The surface covered by this binder is mostly a stretch of β-strands, with hydrophobic side chains in the middle, polar and charged ones around the rim, and a helix off to one side. It belongs to a PDZ domain-containing protein from Rhizobium, and the binder is a 65-residue miniprotein with two helices. Every structure and outcome here was computed, with predictions rather than experiments deciding how each variant fared.

Target sequence: MLALATLQRLQSDSDAFGRAEGAFVGSLSDPSKASVAGLTPGDVIVSVDQKLVNSPEMVVDLARKDKNLLLLGIFRDGHVRFLVVK

Starting binder: MKKKKKSKSEVLEDLRIAAKLFLKRFKKFEKAARKNPSAAARRQLRQLERFFRELRRNMLEALRA

The two are predicted to dock like this:
């Protein structure tokens, strides 16, 4: 579901306070399942299916499961928002 | 062709799906915690509570739009 997005490791002293860890979205194909769900470059993925993630590898691992839906928690504009990728 | 934000209805449907997934995870946690109540189980519960607070905030924002 996230195959058309580039993900990058956050630096430990990033501006994502309380969310210093996660997977930064560097680029995203448009249209894609992720972009239709509302994901944008600049978002930081902080959870996948309600499991906290601190690396792109964790996101890929959790997204790889056989699922019809993927629930992302993303940090944007100082807050966590939830996006459903179908 | 316009690229628009999701409608209020679409956002609420997504949050309904998130709530269903939350309940599924909560059921798994409850079953495990009943079998082995521990400090690890209490930490897991706090994580679930944090997720629920964020979910509620997202719902309130969607209703204000």
């Amino acid at each position: 579901m996230l195959a058309l997005a580039t993900l990058q490791r956050l630096q430990s002293d990033s501006d994502a306070f309380g969310r210093a860890e996660g997977a930064f979205v560097g680029s995203l194909s448009d249209p894609s399942k992720a972009s239709v769900a509302g994901l944008t470059p600049g978002d930081v993925i902080v959870s996948v299916d309600q499991k906290l993630v601190n690396s792109p590898e964790m996101v890929v691992d959790l997204a790889r499961k056989d699922k019809n839906l993927l629930l992302l928690g993303i940090f944007r504009d100082g807050h966590v928002r939830f996006l459903v990728v179908k | 062709m316009k690229k628009k934000k999701k409608s209020k209805s679409e956002v609420l449907e997504d949050l309904r799906i998130a709530a269903k997934l939350f309940l599924k995870r909560f059921k798994k946690f409850e079953k495990a915690a009943r079998k082995n109540p521990s400090a690890a189980a209490r930490r897991q519960l706090r994580q679930l509570e944090r997720f629920f607070r964020e979910l509620r905030r997202n719902m309130l924002e969607a209703l204000r739009a």

In the starting model, the binder's first helix lay across target Leu69, Leu71, Phe82 and Val84 and reached the loop residue Gln50. Its second helix covered the target strand from His79 to Phe82. Each variant was made from the best design so far, called the reference, and compared with it.

R57H, in the second helix, reduced predicted binding. Binder Arg57 had rested against target His79, and with histidine there the binder could not be placed reliably. The shorter, mostly neutral side chain may be a poor substitute at this rim position, though no dependable contacts were available to confirm that.

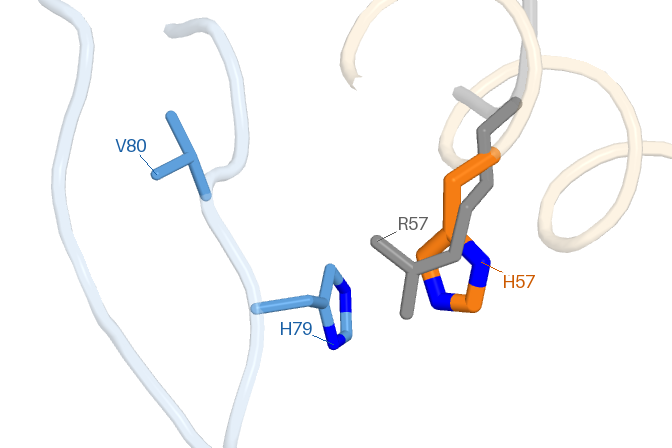
R57H beside target His79 and Val80, with the old side chain in gray, the new one in orange and target residues in blue. Throughout, dashed lines are the polar contacts of just the one model drawn; the text counts only contacts that most of the models share.

I17V+R25Q+R50E was disfavored by the calculation. Binder Ile17 had touched target Leu69 and Val84, while binder Arg25 had hydrogen-bonded to the backbone of target Gln50. Reversing the charge of binder Arg50 might have eased repulsion from target Arg19, but shortening the other two side chains may have cost more. No clear binding mode emerged, and the three effects cannot be separated.

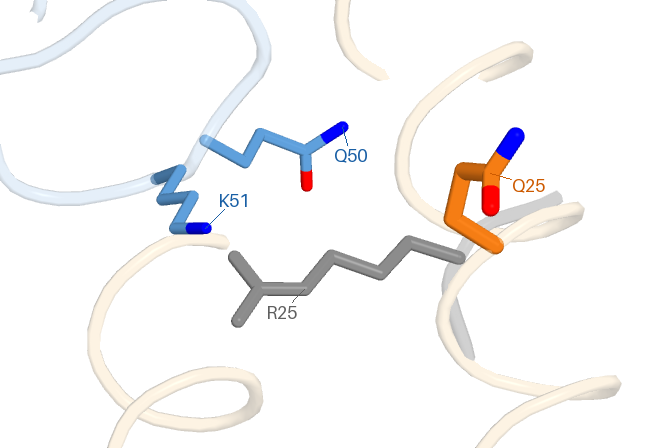
R25Q near target Gln50 and Lys51, with the variant overlaid on the reference pose.

F51L, in the second helix, greatly improved predicted binding. Binder Phe51 had contacted target Gln50, Leu71 and Phe82. Leucine kept Gln50 and Phe82, left Leu71, and picked up target Ser47 and Leu52. Meanwhile binder Phe22 settled against target Gln50, Leu71 and Phe82, although binder Leu21 lost its backbone hydrogen bond to Gln50. The gain plausibly came from this repacking, which let both helices share the hydrophobic center. This variant became the reference.

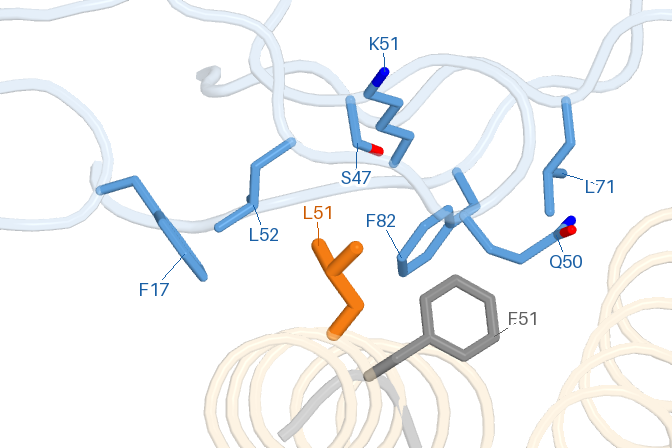
F51L among target Phe17, Ser47, Gln50, Lys51, Leu52, Leu71 and Phe82.

R25L+L51W was predicted to destabilize the complex severely. Binder Arg25 and Leu51 had both leaned on target Gln50, and the variant had no trustworthy docked structure. Either a leucine at the polar rim or a bulky ring near the center could have been responsible.

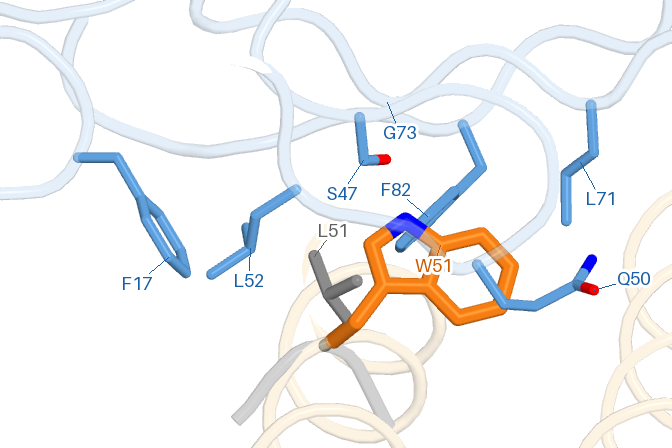
L51W overlaid on the reference pose, near target Ser47, Gln50, Leu52, Leu71 and Phe82.

L51W alone left predicted binding essentially unchanged, so Leu51 stayed. Tryptophan kept leucine's partners and added target Lys51. Hydrogen bonds formed from the backbone of binder Leu21 to target Gln50 and from binder Arg25 to the backbone of target Asp49, while binder Gln47 lost target Leu52. The site evidently had room for a large ring, which points to R25L as the damaging mutation in the previous pair, at least alongside tryptophan.

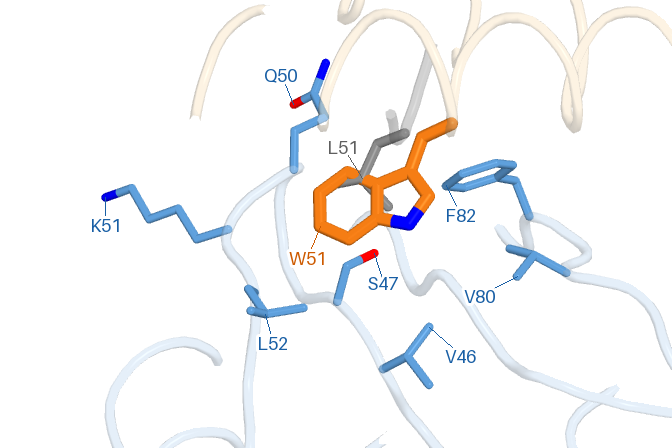
L51W with target Val46, Ser47, Gln50, Lys51, Leu52, Val80 and Phe82.

The predicted effect of L51V+R57L was neutral, and neither mutation was kept. Valine reached only target Gln50 and Leu52, Leu57 let go of target His79, and binder Phe22 slipped off target Leu71 and Phe82. New contacts may have compensated, including binder Ile17 with target Leu69 and binder Arg50 with target Leu52. Arginine at binder position 57 was therefore dispensable in this setting.

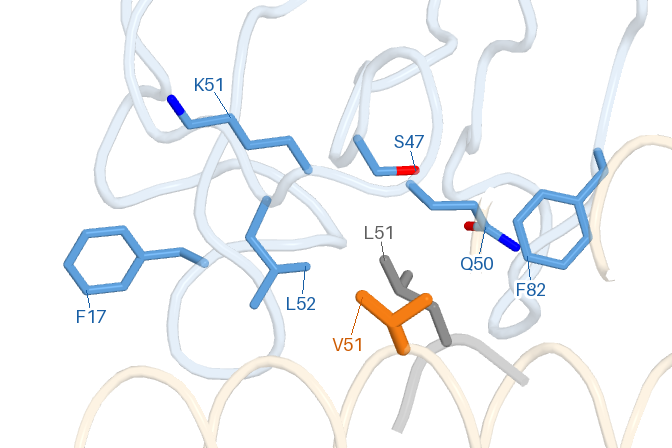
L51V beside target Phe17, Ser47, Gln50, Lys51, Leu52 and Phe82.

With K3L+L21Y, predicted binding was sharply reduced. Binder Lys3, in the N-terminal loop, had only grazed target Val36, and leucine found no lasting partner. In the first helix, Leu21 had sat against target Leu71, whereas tyrosine merely brushed target Gln50 and Leu69. Binder Phe22 and Arg57 also lost target Phe82 and His79, respectively. A poor fit of the larger, more polar ring seems the likelier cause, though it was not tested alone.

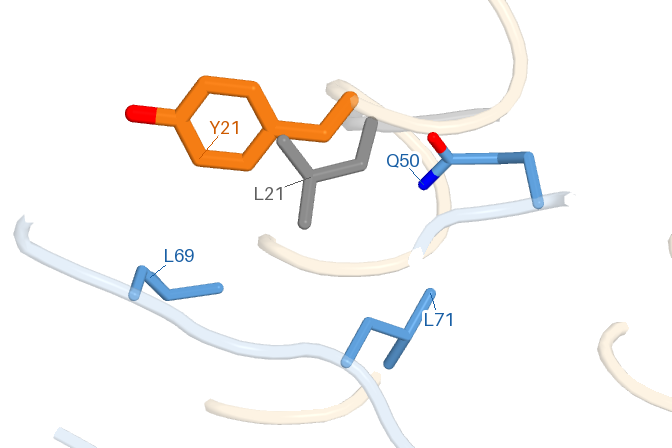
L21Y next to target Gln50, Leu69 and Leu71.

The calculation disfavored F22Q+A40K. Binder position 40 stayed clear of the target as either alanine or lysine. At binder position 22, glutamine retained target Gln50 but gave up Leu71 and Phe82, and binder Asn58 lost its hydrogen bond to the Phe82 backbone. A polar amide probably covers that hydrophobic patch less well than an aromatic ring does.

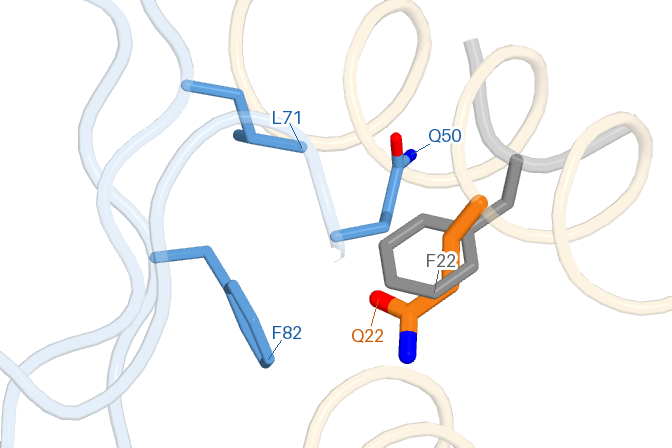
F22Q facing target Gln50, Leu71 and Phe82.

L21M+R25M+E54K had a strongly negative predicted effect. In the reference, binder Leu21 met target Leu71, binder Arg25 met target Gln50, and binder Glu54 lay over target Val80 and Phe82. The variant's placement was too uncertain to read new contacts. No single mutation can be blamed, although replacing Arg25 had again coincided with a loss.

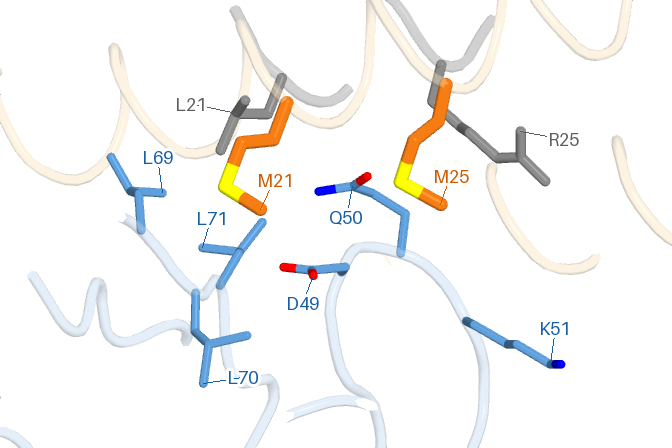
R25M and L21M overlaid on the reference pose, near target Asp49, Gln50, Lys51, Leu69 and Leu71.

L55F made no appreciable difference to predicted binding and was not carried forward. Both side chains contacted target Phe82 from the second helix. Binder Arg25 gained a hydrogen bond to the backbone of target Asp49 while binder Leu21 lost target Leu71, which may have been an even trade.

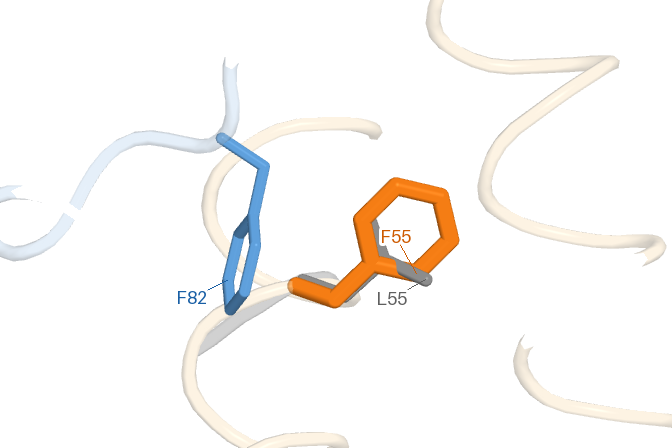
L55F against target Phe82.

K3P+N58Q was predicted to stabilize the complex. Binder position 3 exchanged a glancing contact with target Val36 for one with Asp30. Binder Asn58 had hydrogen-bonded to the backbones of target Val80 and Phe82 and touched Arg81. The longer glutamine gave up the Val80 bond, kept the rest and also pressed against Phe82. Elsewhere, binder Arg25 and Arg57 gained hydrogen bonds to the target's Asp49 backbone and His79, respectively, and binder Leu48 reached target Gln50. Glutamine's fit along the strand is an appealing explanation, but proline may have contributed. Both mutations entered the reference.

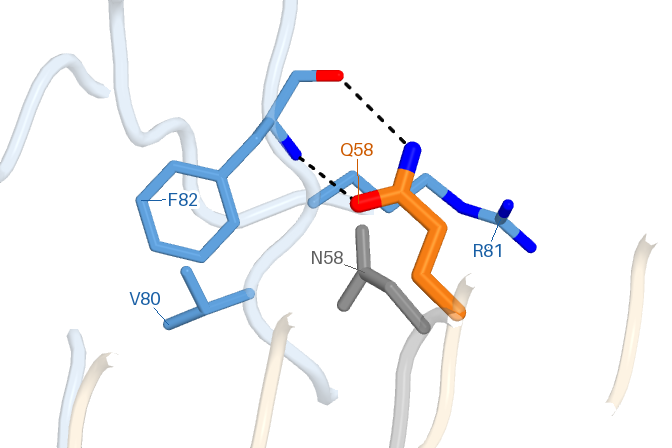
N58Q alongside target Val80, Arg81 and Phe82.

Predicted binding held steady with E54D, and Glu54 was retained. Either acid rested on target Val80, suggesting that this second-helix contact did not need glutamate's extra length.

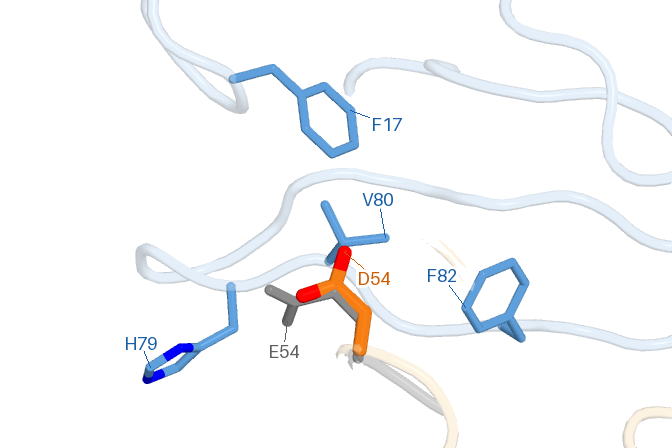
E54D near target Phe17, His79, Val80 and Phe82.

R50M+E54R was neither favored nor disfavored, leaving the reference as it was. Binder Met50 touched target Phe17 as arginine had, and binder Arg54 took over the contact with target Val80. These positions seemed to contribute through the carbon portions of their side chains more than through charge. That also makes charge reversal alone a doubtful explanation for the earlier loss involving E54K.

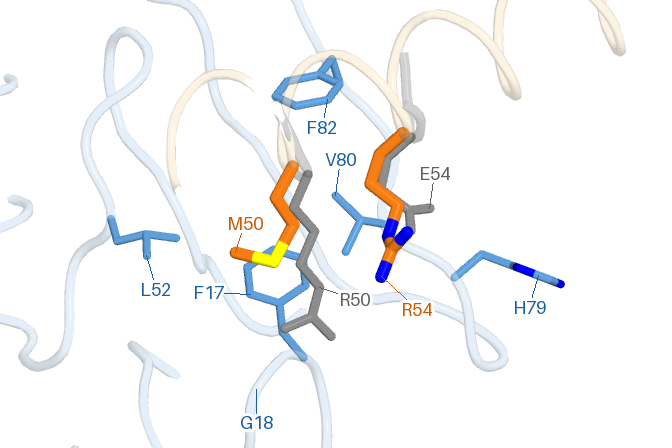
E54R and R50M with target Phe17, Gly18, Leu52, His79, Val80 and Phe82.

P3S+L55M+R57P greatly reduced predicted binding. Binder Pro3 had only skimmed target Asp30, but binder Leu55 had contacted target Phe82 and binder Arg57 had hydrogen-bonded to target His79. The calculation found no convincing arrangement for the variant. Proline is the natural suspect, since it lacks the backbone NH needed within a helix, but its effect was not isolated.

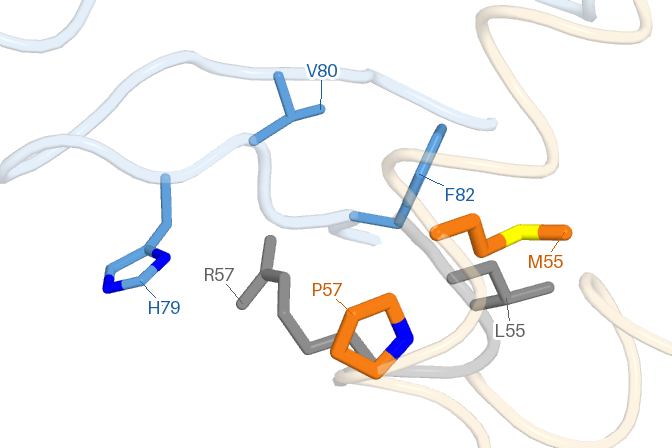
L55M and R57P overlaid on the reference pose, beside target His79, Val80 and Phe82.

K5G+A18V+L48A was heavily disfavored by the calculation. Binder position 5 had no stable partner before or after, and Ala48 lost leucine's contact with target Gln50. Binder Ala18 had touched target Leu71, and valine added Phe82 and Val84. However, binder Ile17 and Leu21 came away from target Val84 and Leu71, and binder Lys6 lost its hydrogen bond to target Ala37. The branched valine may have propped the first helix away from the surface, gaining contacts at its neighbors' expense, though the other mutations could share the blame.

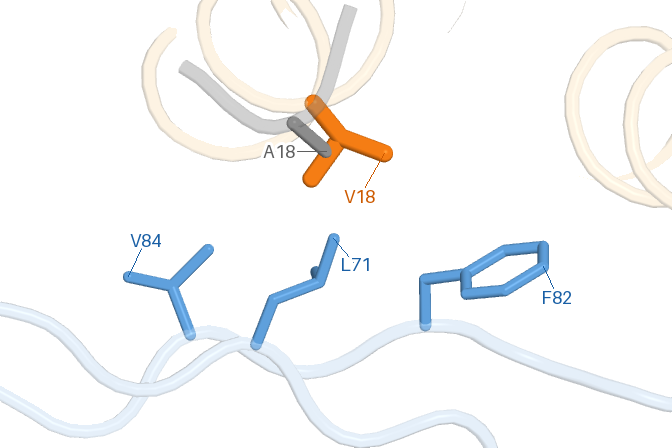
A18V among target Leu71, Phe82 and Val84.

For K6L+A33F+L51W, the predicted effect was positive, and all three mutations were kept. Binder Leu6 gave up lysine's hydrogen bond to the backbone of target Ala37 and only brushed Val36 and Ala37. Binder Phe33, in the first helix, made no persistent target contact, just like the alanine before it. Binder Trp51 met the same target residues as leucine: Ser47, Gln50, Leu52 and Phe82. Binder Ala18 and Gln47 lost target Leu71 and Leu52, respectively. These contacts do not explain the gain, and L51W alone had been neutral in an earlier reference.

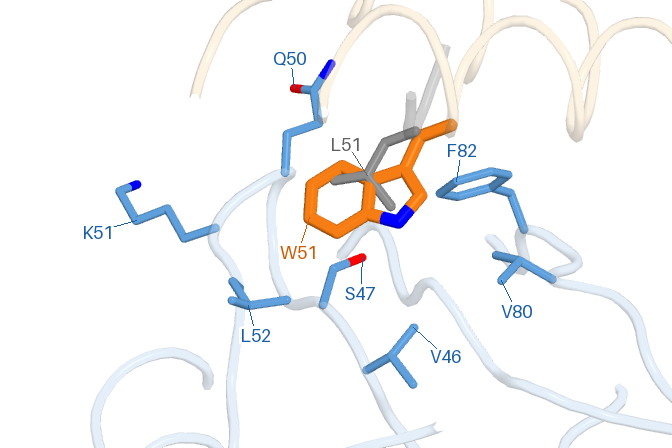
L51W surrounded by target Val46, Ser47, Gln50, Lys51, Leu52, Val80 and Phe82.

That variant was the best overall, differing from the start by K3P+K6L+A33F+F51W+N58Q. Its predicted binding was greatly improved over the starting design, and its interface was modelled with confidence.

Final binder: MKPKKLSKSEVLEDLRIAAKLFLKRFKKFEKAFRKNPSAAARRQLRQLERWFRELRRQMLEALRA

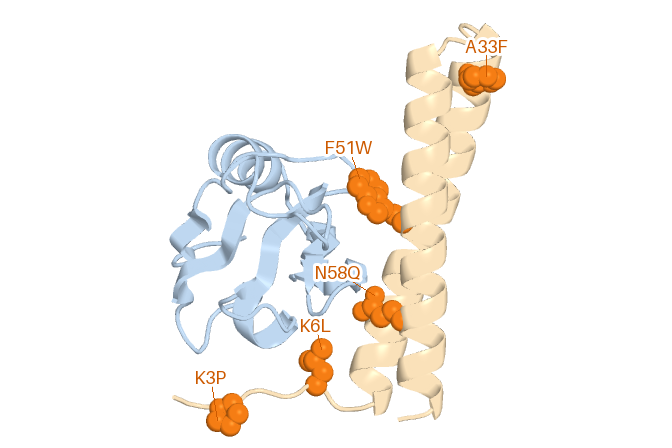
The whole final complex, with the target in pale blue, the binder in pale orange and side chains that differ from the start as orange spheres.

For this target, the predictions favor hydrophobic cover over its Leu71, Phe82 and Val84, supplied by binder Ile17, Leu21, Phe22 and Leu55, with phenylalanine also tolerated at 55. At binder position 51 they favor leucine or tryptophan, both of which reached target Ser47 and Leu52, over the original phenylalanine. Size alone does not account for that preference, and valine was tolerated alongside R57L.

Around this center, the favored designs used polar side chains: binder Arg25 at the target's Asp49–Gln50 loop, binder Gln58 at the backbone of target Phe82, and binder Arg57 at target His79. Binder Asp14 and Glu61 formed salt bridges with target Lys86 and Arg81 in the final model, though neither was varied. Binder positions 50 and 54 accepted a joint change of charge.

The predictions argue against replacing binder Arg25 or putting histidine at 57. With less certainty, because these mutations came in combinations, they also discourage valine at binder position 18, tyrosine at 21, glutamine at 22 and proline within the second helix.